Q: The target is an MGMT family protein from a Bryobacteraceae bacterium: MKLEEFRAIVRCIERGQVMTYAQVAAAAGYPTGARQVVWSLKACPPDVPWHRVVGKGLEVRLSGLPGLEQITRLELEGWRVRGRKLVRLEEESQSQLKAPRTTRRKNAAKTW

The starting nanobody, numbered sequentially along its chain, is: EVQLVESGGGLVQAGGSLRLSCVASGIYFPMMAMAWYRQPPGNERDWVATIVGYFFRYADSVKGRFTVSRDNAKNTLYLQMNSLEPEDTATYYCWDINSEIWGQGTLVTVSS

A: All structures and binding outcomes here are computed predictions, not measurements.

Q: The first trial mutates the binder's CDR2: valine 52 to proline, phenylalanine 55 to tyrosine and phenylalanine 56 to leucine. Val52 touches target Cys12, Phe55 covers target Ala8, Ile9 and Cys12, and Phe56 has no stable partner. Say whether this raises predicted binding.

A: It doesn't; it lowers it sharply, leaving no reliable pose. Proline may distort the loop, and tyrosine's hydroxyl may suit this nonpolar patch poorly.

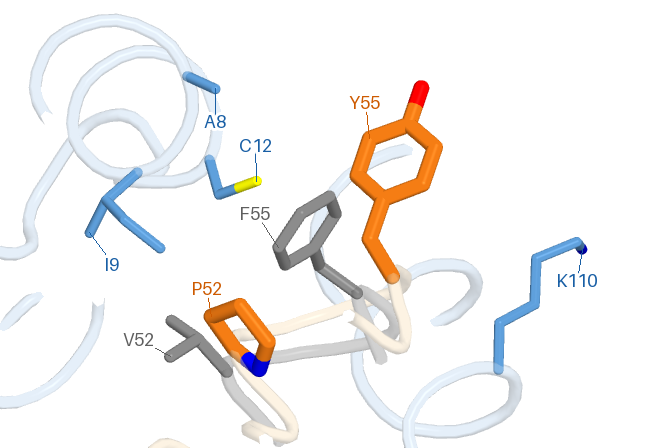
Valine 52 to proline and phenylalanine 55 to tyrosine near target Ala8, Ile9 and Cys12, with old side chains gray, new ones orange and target residues blue. Throughout, dashed lines are the polar contacts of just the one model drawn; the text follows the consensus of the predictions, so the two can differ.

Q: Take valine 52 to isoleucine and phenylalanine 55 to leucine, on that same patch, with glutamate 100 to aspartate in CDR3, where Glu100 hydrogen-bonds to target Gln23. Does this make a better binder?

A: Yes, a far better one by prediction, and it becomes the incumbent. Ile52 reaches target Ile9 as well as Cys12, Leu55 keeps Ala8 and Cys12, and Asp100 only grazes Gln23. The pose shifts, adding target Gln23 and Ala27 to binder Trp95's contacts. Aliphatic side chains may fit the helix better, though no mutation is isolated.

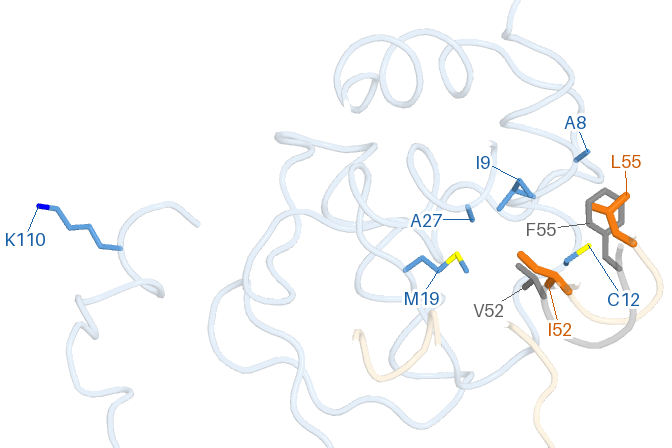
Valine 52 to isoleucine and phenylalanine 55 to leucine beside target Ala8, Ile9 and Cys12.

Q: In CDR3, Asn98 brushes target Gln17, Met19 and Gln23, and Asp100 brushes Gln23. How do asparagine 98 to methionine and aspartate 100 to lysine alter recognition?

A: Predicted recognition worsens, so both are dropped. Met98 lies against target Met19 and Gln23, while Lys100 finds no partner. Binder Trp95 loses target Gln23 and Ala27 as the pose moves, which may outweigh the gains.

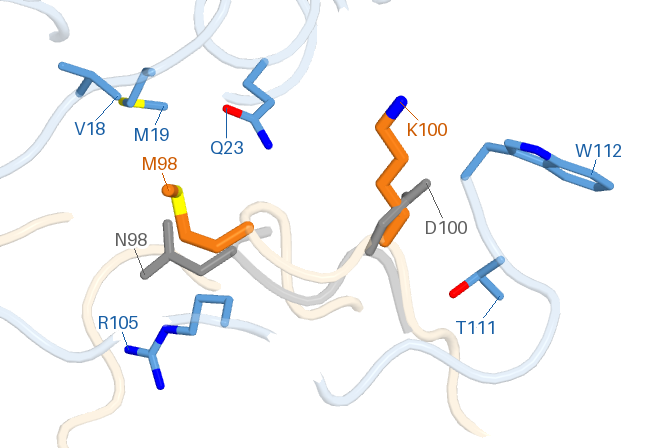
Asparagine 98 to methionine and aspartate 100 to lysine near target Met19 and Gln23, with the old binder overlaid on the new pose.

Q: Ile52 rests on target Ile9 and Cys12, and CDR2's Arg57 forms a salt bridge with target Glu5. True or false: isoleucine 52 to glutamate with arginine 57 to methionine would cost binding.

A: True; the predicted loss is large, and no dependable pose emerges. Putting a charge on a nonpolar patch while removing a salt bridge is a plausible cause.

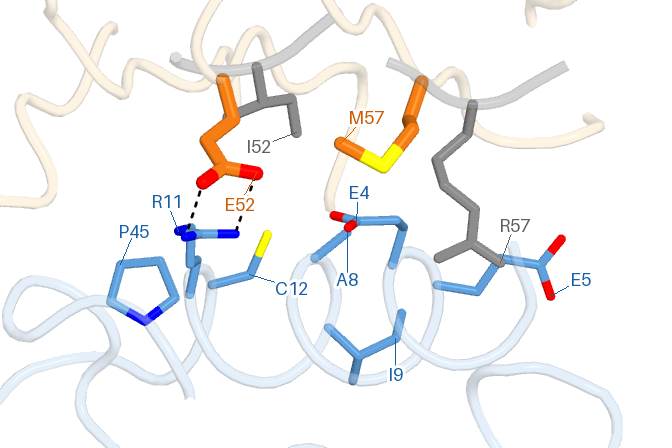
Isoleucine 52 to glutamate and arginine 57 to methionine near target Glu5, Ile9 and Cys12.

Q: Leu55 touches target Ala8 and Cys12, and Asp100 skims target Gln23. Would leucine 55 to methionine with aspartate 100 to valine disrupt binding?

A: No, predicted binding looks undisturbed, and the incumbent stays. Met55 keeps only Cys12, and Val100 has no lasting contact. Binder Met32 and Ile52 pick up target Met19, perhaps compensating.

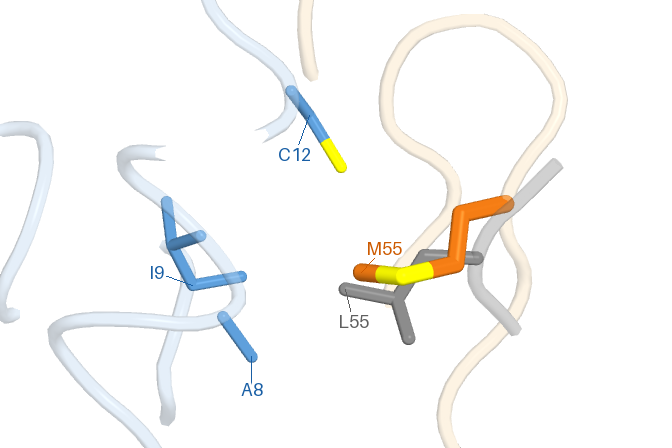
Leucine 55 to methionine beside target Ala8, Ile9 and Cys12.

Q: Next come threonine 50 to isoleucine, arginine 57 to isoleucine and isoleucine 97 to threonine. CDR2's Thr50 hydrogen-bonds to target Ala27's backbone, Arg57 pairs with target Glu5, and CDR3's Ile97 touches target Met19, Gln23 and Ala27. Say whether these raise binding.

A: They don't; predicted binding plunges, with no trustworthy pose. Isoleucine lacks Thr50's hydrogen-bonding hydroxyl, which may matter, but three contact sites change together.

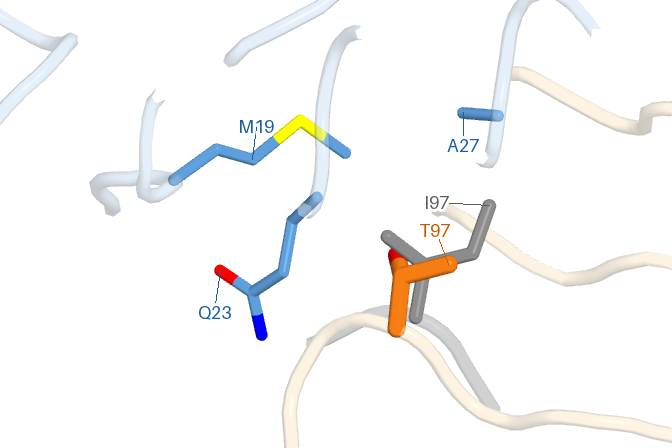
Isoleucine 97 to threonine near target Met19, Gln23 and Ala27, overlaid on the incumbent's pose.

Q: In CDR1, Phe29 has no regular partner and Met32 grazes target Glu14; Asn98 still brushes target Gln17, Met19 and Gln23. Do phenylalanine 29 to glycine, methionine 32 to isoleucine and asparagine 98 to methionine make a better binder?

A: Yes, they are predicted to, and all three carry forward. Gly29 and Ile32 make only glancing contacts, while Met98 settles against target Gln17 and Met19. That added burial may help, but Met98 also appears in the weaker third trial, so its companions seem to matter.

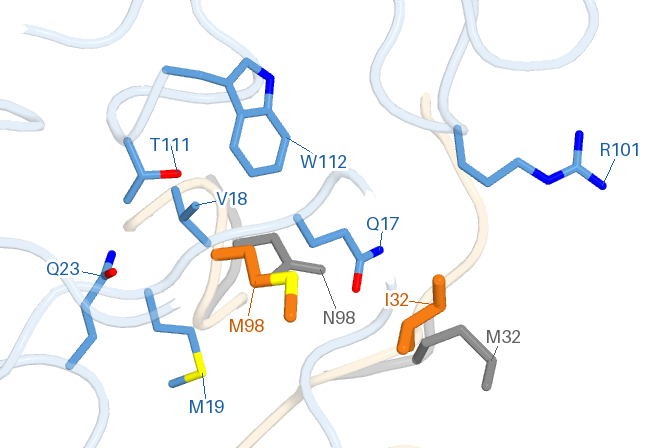
Asparagine 98 to methionine and methionine 32 to isoleucine near target Gln17, Met19 and Arg101, with the old binder overlaid on the new pose.

Q: Ile52 and Leu55 both touch target Ile9 and Cys12, and Leu55 also reaches Ala8. How do isoleucine 52 to arginine and leucine 55 to methionine alter recognition?

A: Modelled recognition worsens greatly, with no convincing pose. Met55 is tolerated in the fifth trial, so suspicion falls on the long, charged Arg52.

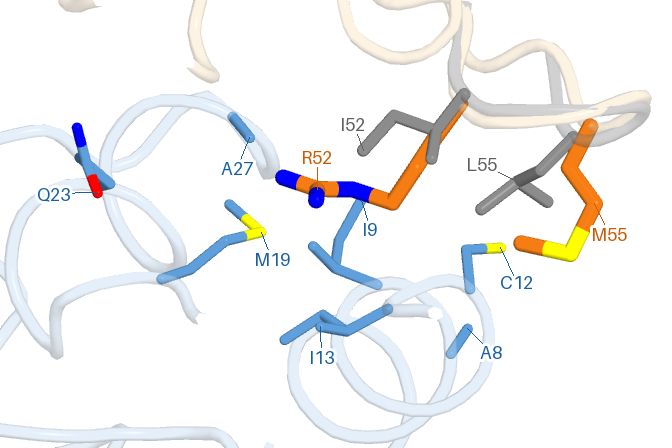
Isoleucine 52 to arginine and leucine 55 to methionine near target Ile9 and Cys12, overlaid on the incumbent's pose.

Q: CDR1's Tyr28 grazes target Arg101, Leu55 spans target Ala8, Ile9 and Cys12, and CDR3's Ser99 has no fixed partner. True or false: tyrosine 28 to phenylalanine, leucine 55 to valine and serine 99 to alanine would cost binding.

A: True; much predicted binding is lost. Phe28 and Ala99 hold no contacts, and Val55 retains only Cys12. Met55 shows the same narrowing without harm, so contacts alone don't explain this.

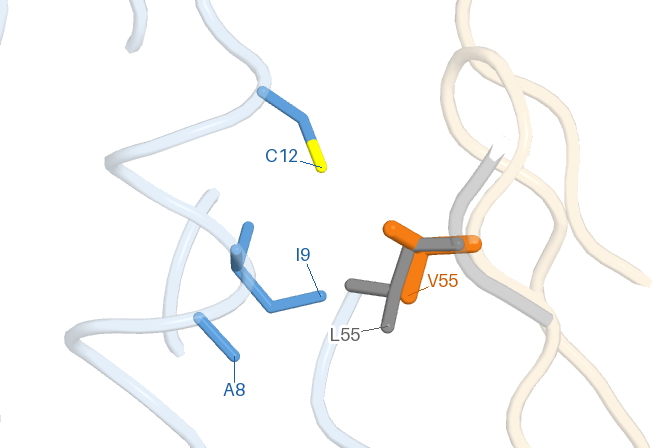
Leucine 55 to valine beside target Ala8, Ile9 and Cys12.

Q: Neither CDR2's Tyr54 nor Ser99 touches the target consistently. Would tyrosine 54 to glutamate with serine 99 to arginine disrupt binding?

A: No, the pair enhances predicted binding and joins the incumbent. The pose shifts, but neither new residue finds a stable partner, so the contacts leave the gain unexplained.

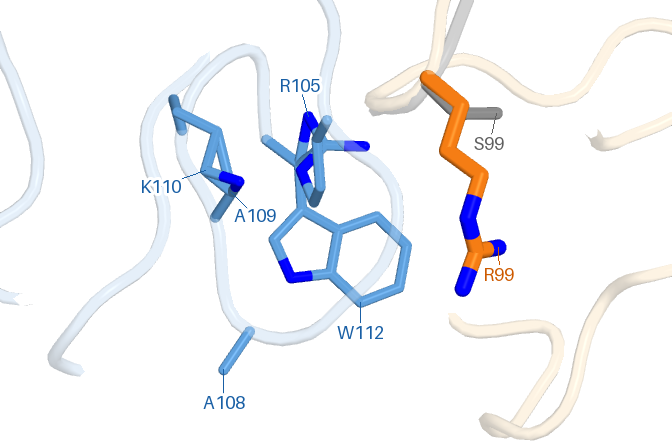
Serine 99 to arginine, with target Arg105, Lys110 and Trp112.

Q: Arg57 now only skims target Ala8, CDR3's Trp95 rests on target Gln23 and Ala26, and Asp100 grazes Gln23. Say whether arginine 57 to serine, tryptophan 95 to arginine and aspartate 100 to leucine raise binding.

A: They don't; predicted binding falls steeply, and no pose is reliable. Trp95 has the most contact to lose, so replacing its broad ring is the likeliest cause.

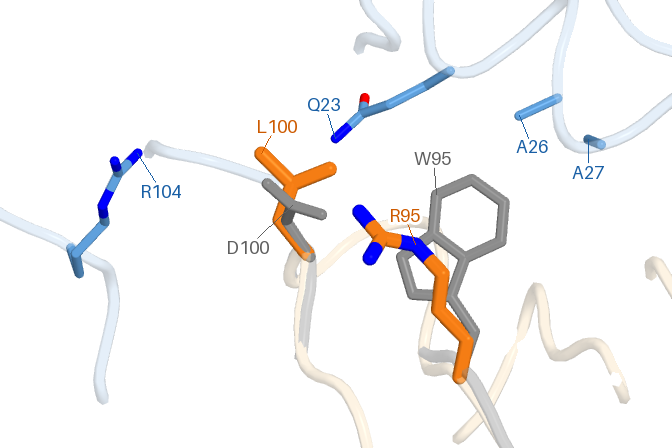
Tryptophan 95 to arginine and aspartate 100 to leucine near target Gln23 and Ala26, overlaid on the incumbent's pose.

Q: Thr50 touches and hydrogen-bonds to target Ala27, Ile52 meets target Ile9 and Cys12, and Met98 spans target Ile13, Gln17 and Met19. Do threonine 50 to serine, isoleucine 52 to leucine and methionine 98 to leucine make a better binder?

A: No, a far worse one by prediction. Ser50 keeps the hydrogen bond but not the packing, and Leu98 reaches only Met19. Leu52 keeps its partners, though binder Leu55 loses target Ile9. Small losses of fit probably add up.

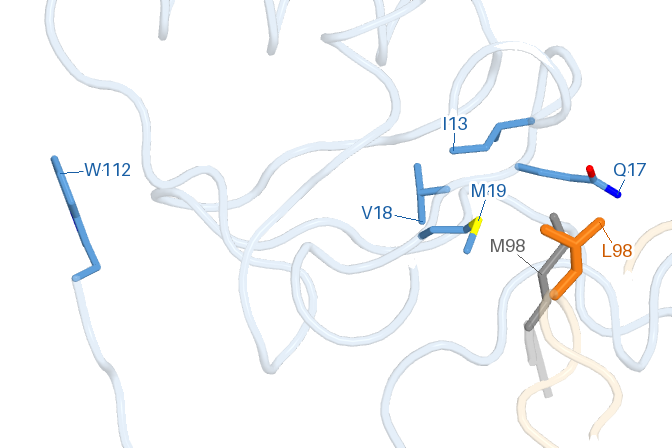
Methionine 98 to leucine near target Ile13, Gln17 and Met19.

Q: Ile97 sits against target Gln23 and Ala27, with a backbone hydrogen bond to Gln23, which Asp100 also brushes. How do isoleucine 97 to tyrosine and aspartate 100 to tryptophan alter recognition?

A: Predicted recognition deteriorates badly, leaving no credible pose. Two large rings may crowd this helix.

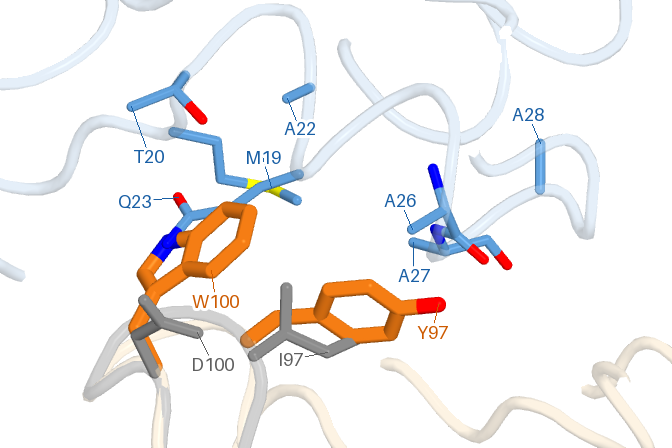
Isoleucine 97 to tyrosine and aspartate 100 to tryptophan near target Gln23 and Ala27, overlaid on the incumbent's pose.

Q: CDR1's Pro30 lacks a partner, Ile32 grazes target Gln17, and Ile97 holds target Gln23 and Ala27. True or false: proline 30 to arginine, isoleucine 32 to tyrosine and isoleucine 97 to methionine would cost binding.

A: True, and heavily, by prediction. Yet Arg30 forms a salt bridge with target Glu14, Tyr32 hydrogen-bonds to target Cys12's backbone, and Met97 touches target Met19 and Ala27. Binder Met98 loses target Gln17, but the contacts hardly explain so large a drop.

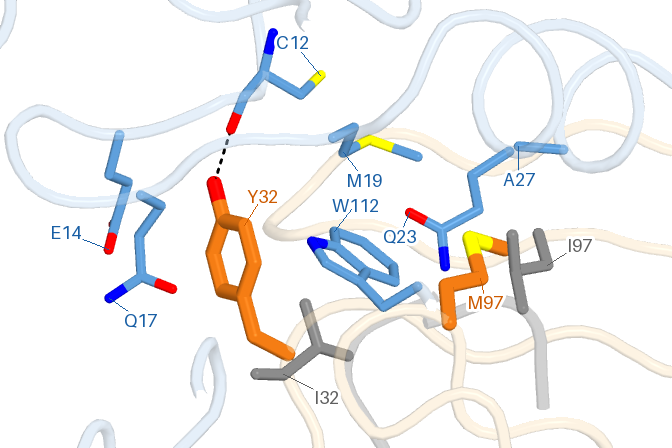
Isoleucine 97 to methionine and isoleucine 32 to tyrosine near target Cys12, Glu14, Met19 and Ala27.

Q: Tyr28 and Phe56 have no steady partners, and Arg57 skims target Ala8. Would tyrosine 28 to threonine, phenylalanine 56 to threonine and arginine 57 to isoleucine disrupt binding?

A: No, predicted binding is about level, so the incumbent stands. Neither threonine engages, and Ile57 meets target Ile9. With its salt bridge already gone, Arg57 seems replaceable.

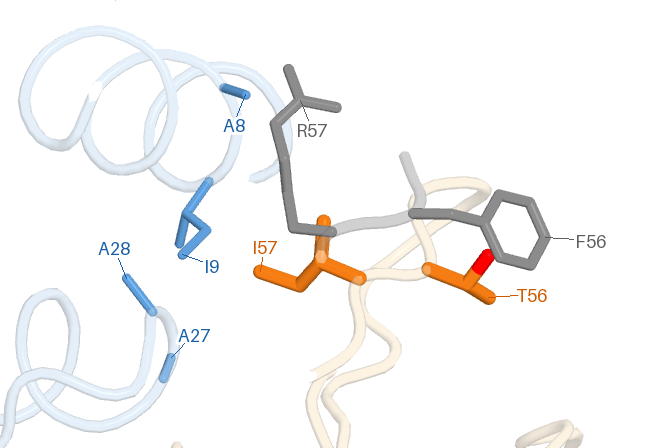
Arginine 57 to isoleucine and phenylalanine 56 to threonine near target Ala8 and Ile9.

Q: Thr50 bonds to target Ala27's backbone, and Leu55 covers target Ala8, Ile9 and Cys12. Say whether threonine 50 to isoleucine with leucine 55 to histidine raises binding.

A: It doesn't; predicted binding drops drastically, without a settled pose. Both trials containing Ile50 end this way, suggesting the hydroxyl matters, though polar His55 may also fit poorly.

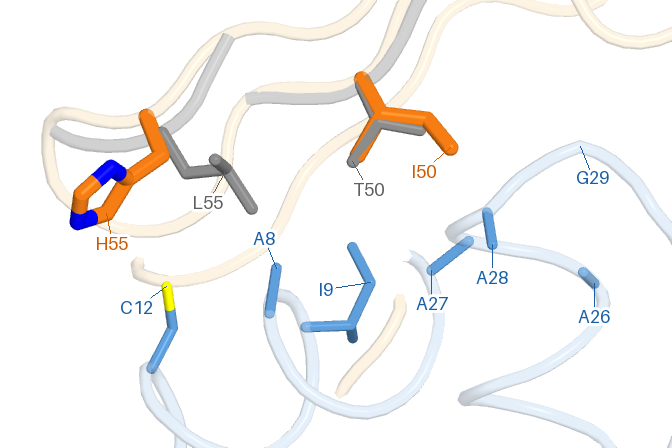
Threonine 50 to isoleucine and leucine 55 to histidine near target Ile9, Cys12 and Ala27, overlaid on the incumbent's pose.

Q: Ile32 brushes target Gln17, Ile97 holds target Gln23 and Ala27, and Arg99 has no stable contact. Do isoleucine 32 to aspartate, isoleucine 97 to threonine and arginine 99 to lysine make a better binder?

A: No, it's predicted to be about the same, and the incumbent remains. Asp32 and Lys99 find no partners, while Thr97 keeps Ala27 and the backbone bond to Gln23. Threonine's similar branching may suffice, which points the sixth trial's loss further toward Ile50.

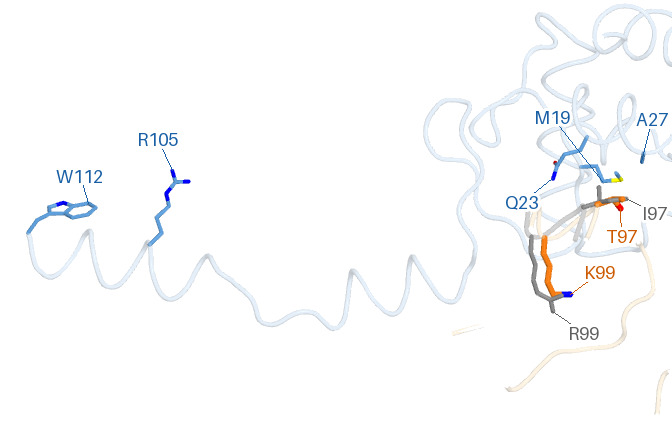
Isoleucine 97 to threonine and arginine 99 to lysine, with target Gln23, Ala27 and Arg105.

Q: Ile52 and Leu55 share target Ile9 and Cys12, while Ile97 lies on target Gln23 and Ala27. How do isoleucine 52 to valine, leucine 55 to threonine and isoleucine 97 to leucine alter recognition?

A: Computed recognition worsens severely, and no pose is dependable. Shorter CDR2 side chains may leave the patch underfilled, and Leu97 branches differently; their effects can't be separated.

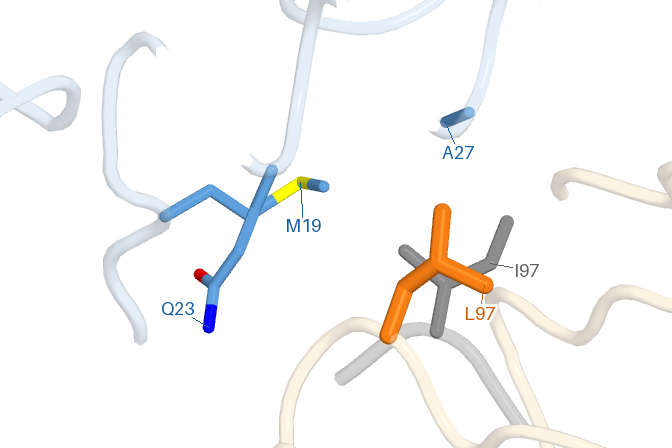
Isoleucine 97 to leucine near target Met19, Gln23 and Ala27.

Q: Which design is best overall?

A: The tenth trial's, predicted to bind far better than the start: EVQLVESGGGLVQAGGSLRLSCVASGIYGPMIAMAWYRQPPGNERDWVATIIGELFRYADSVKGRFTVSRDNAKNTLYLQMNSLEPEDTATYYCWDIMRDIWGQGTLVTVSS

It carries Gly29, Ile32, Ile52, Glu54, Leu55, Met98, Arg99 and Asp100, and its modelled interface is confident.

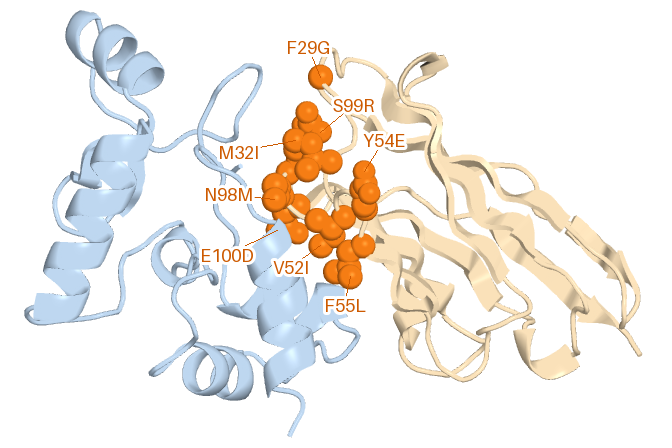
The final complex, with the target pale blue, the binder pale orange and side chains that differ from the start as orange spheres.

Q: What does this target want from a binder?

A: The predictions favor close nonpolar packing supported by a few hydrogen bonds. Binder Ile52 and Leu55 cover the target's Ala8, Ile9 and Cys12 patch, with methionine tolerated at 55. Around target Gln23, Ala26 and Ala27, they favor Thr50's hydroxyl and methyl, Trp95's ring, and isoleucine or threonine at 97. Binder Met98 spans target Ile13, Gln17 and Met19. In the framework, never mutated here, Tyr37 bonds to target Ala26's backbone and Trp47 rests on target Ala28 and Gly29.

Binder positions 28, 56, 57 and 99 look more forgiving. Since mutations come in groups, the warnings are inferences: avoid charge or proline at 52, short or polar side chains at 55, isoleucine at 50, arginine at 95 and large rings at 97.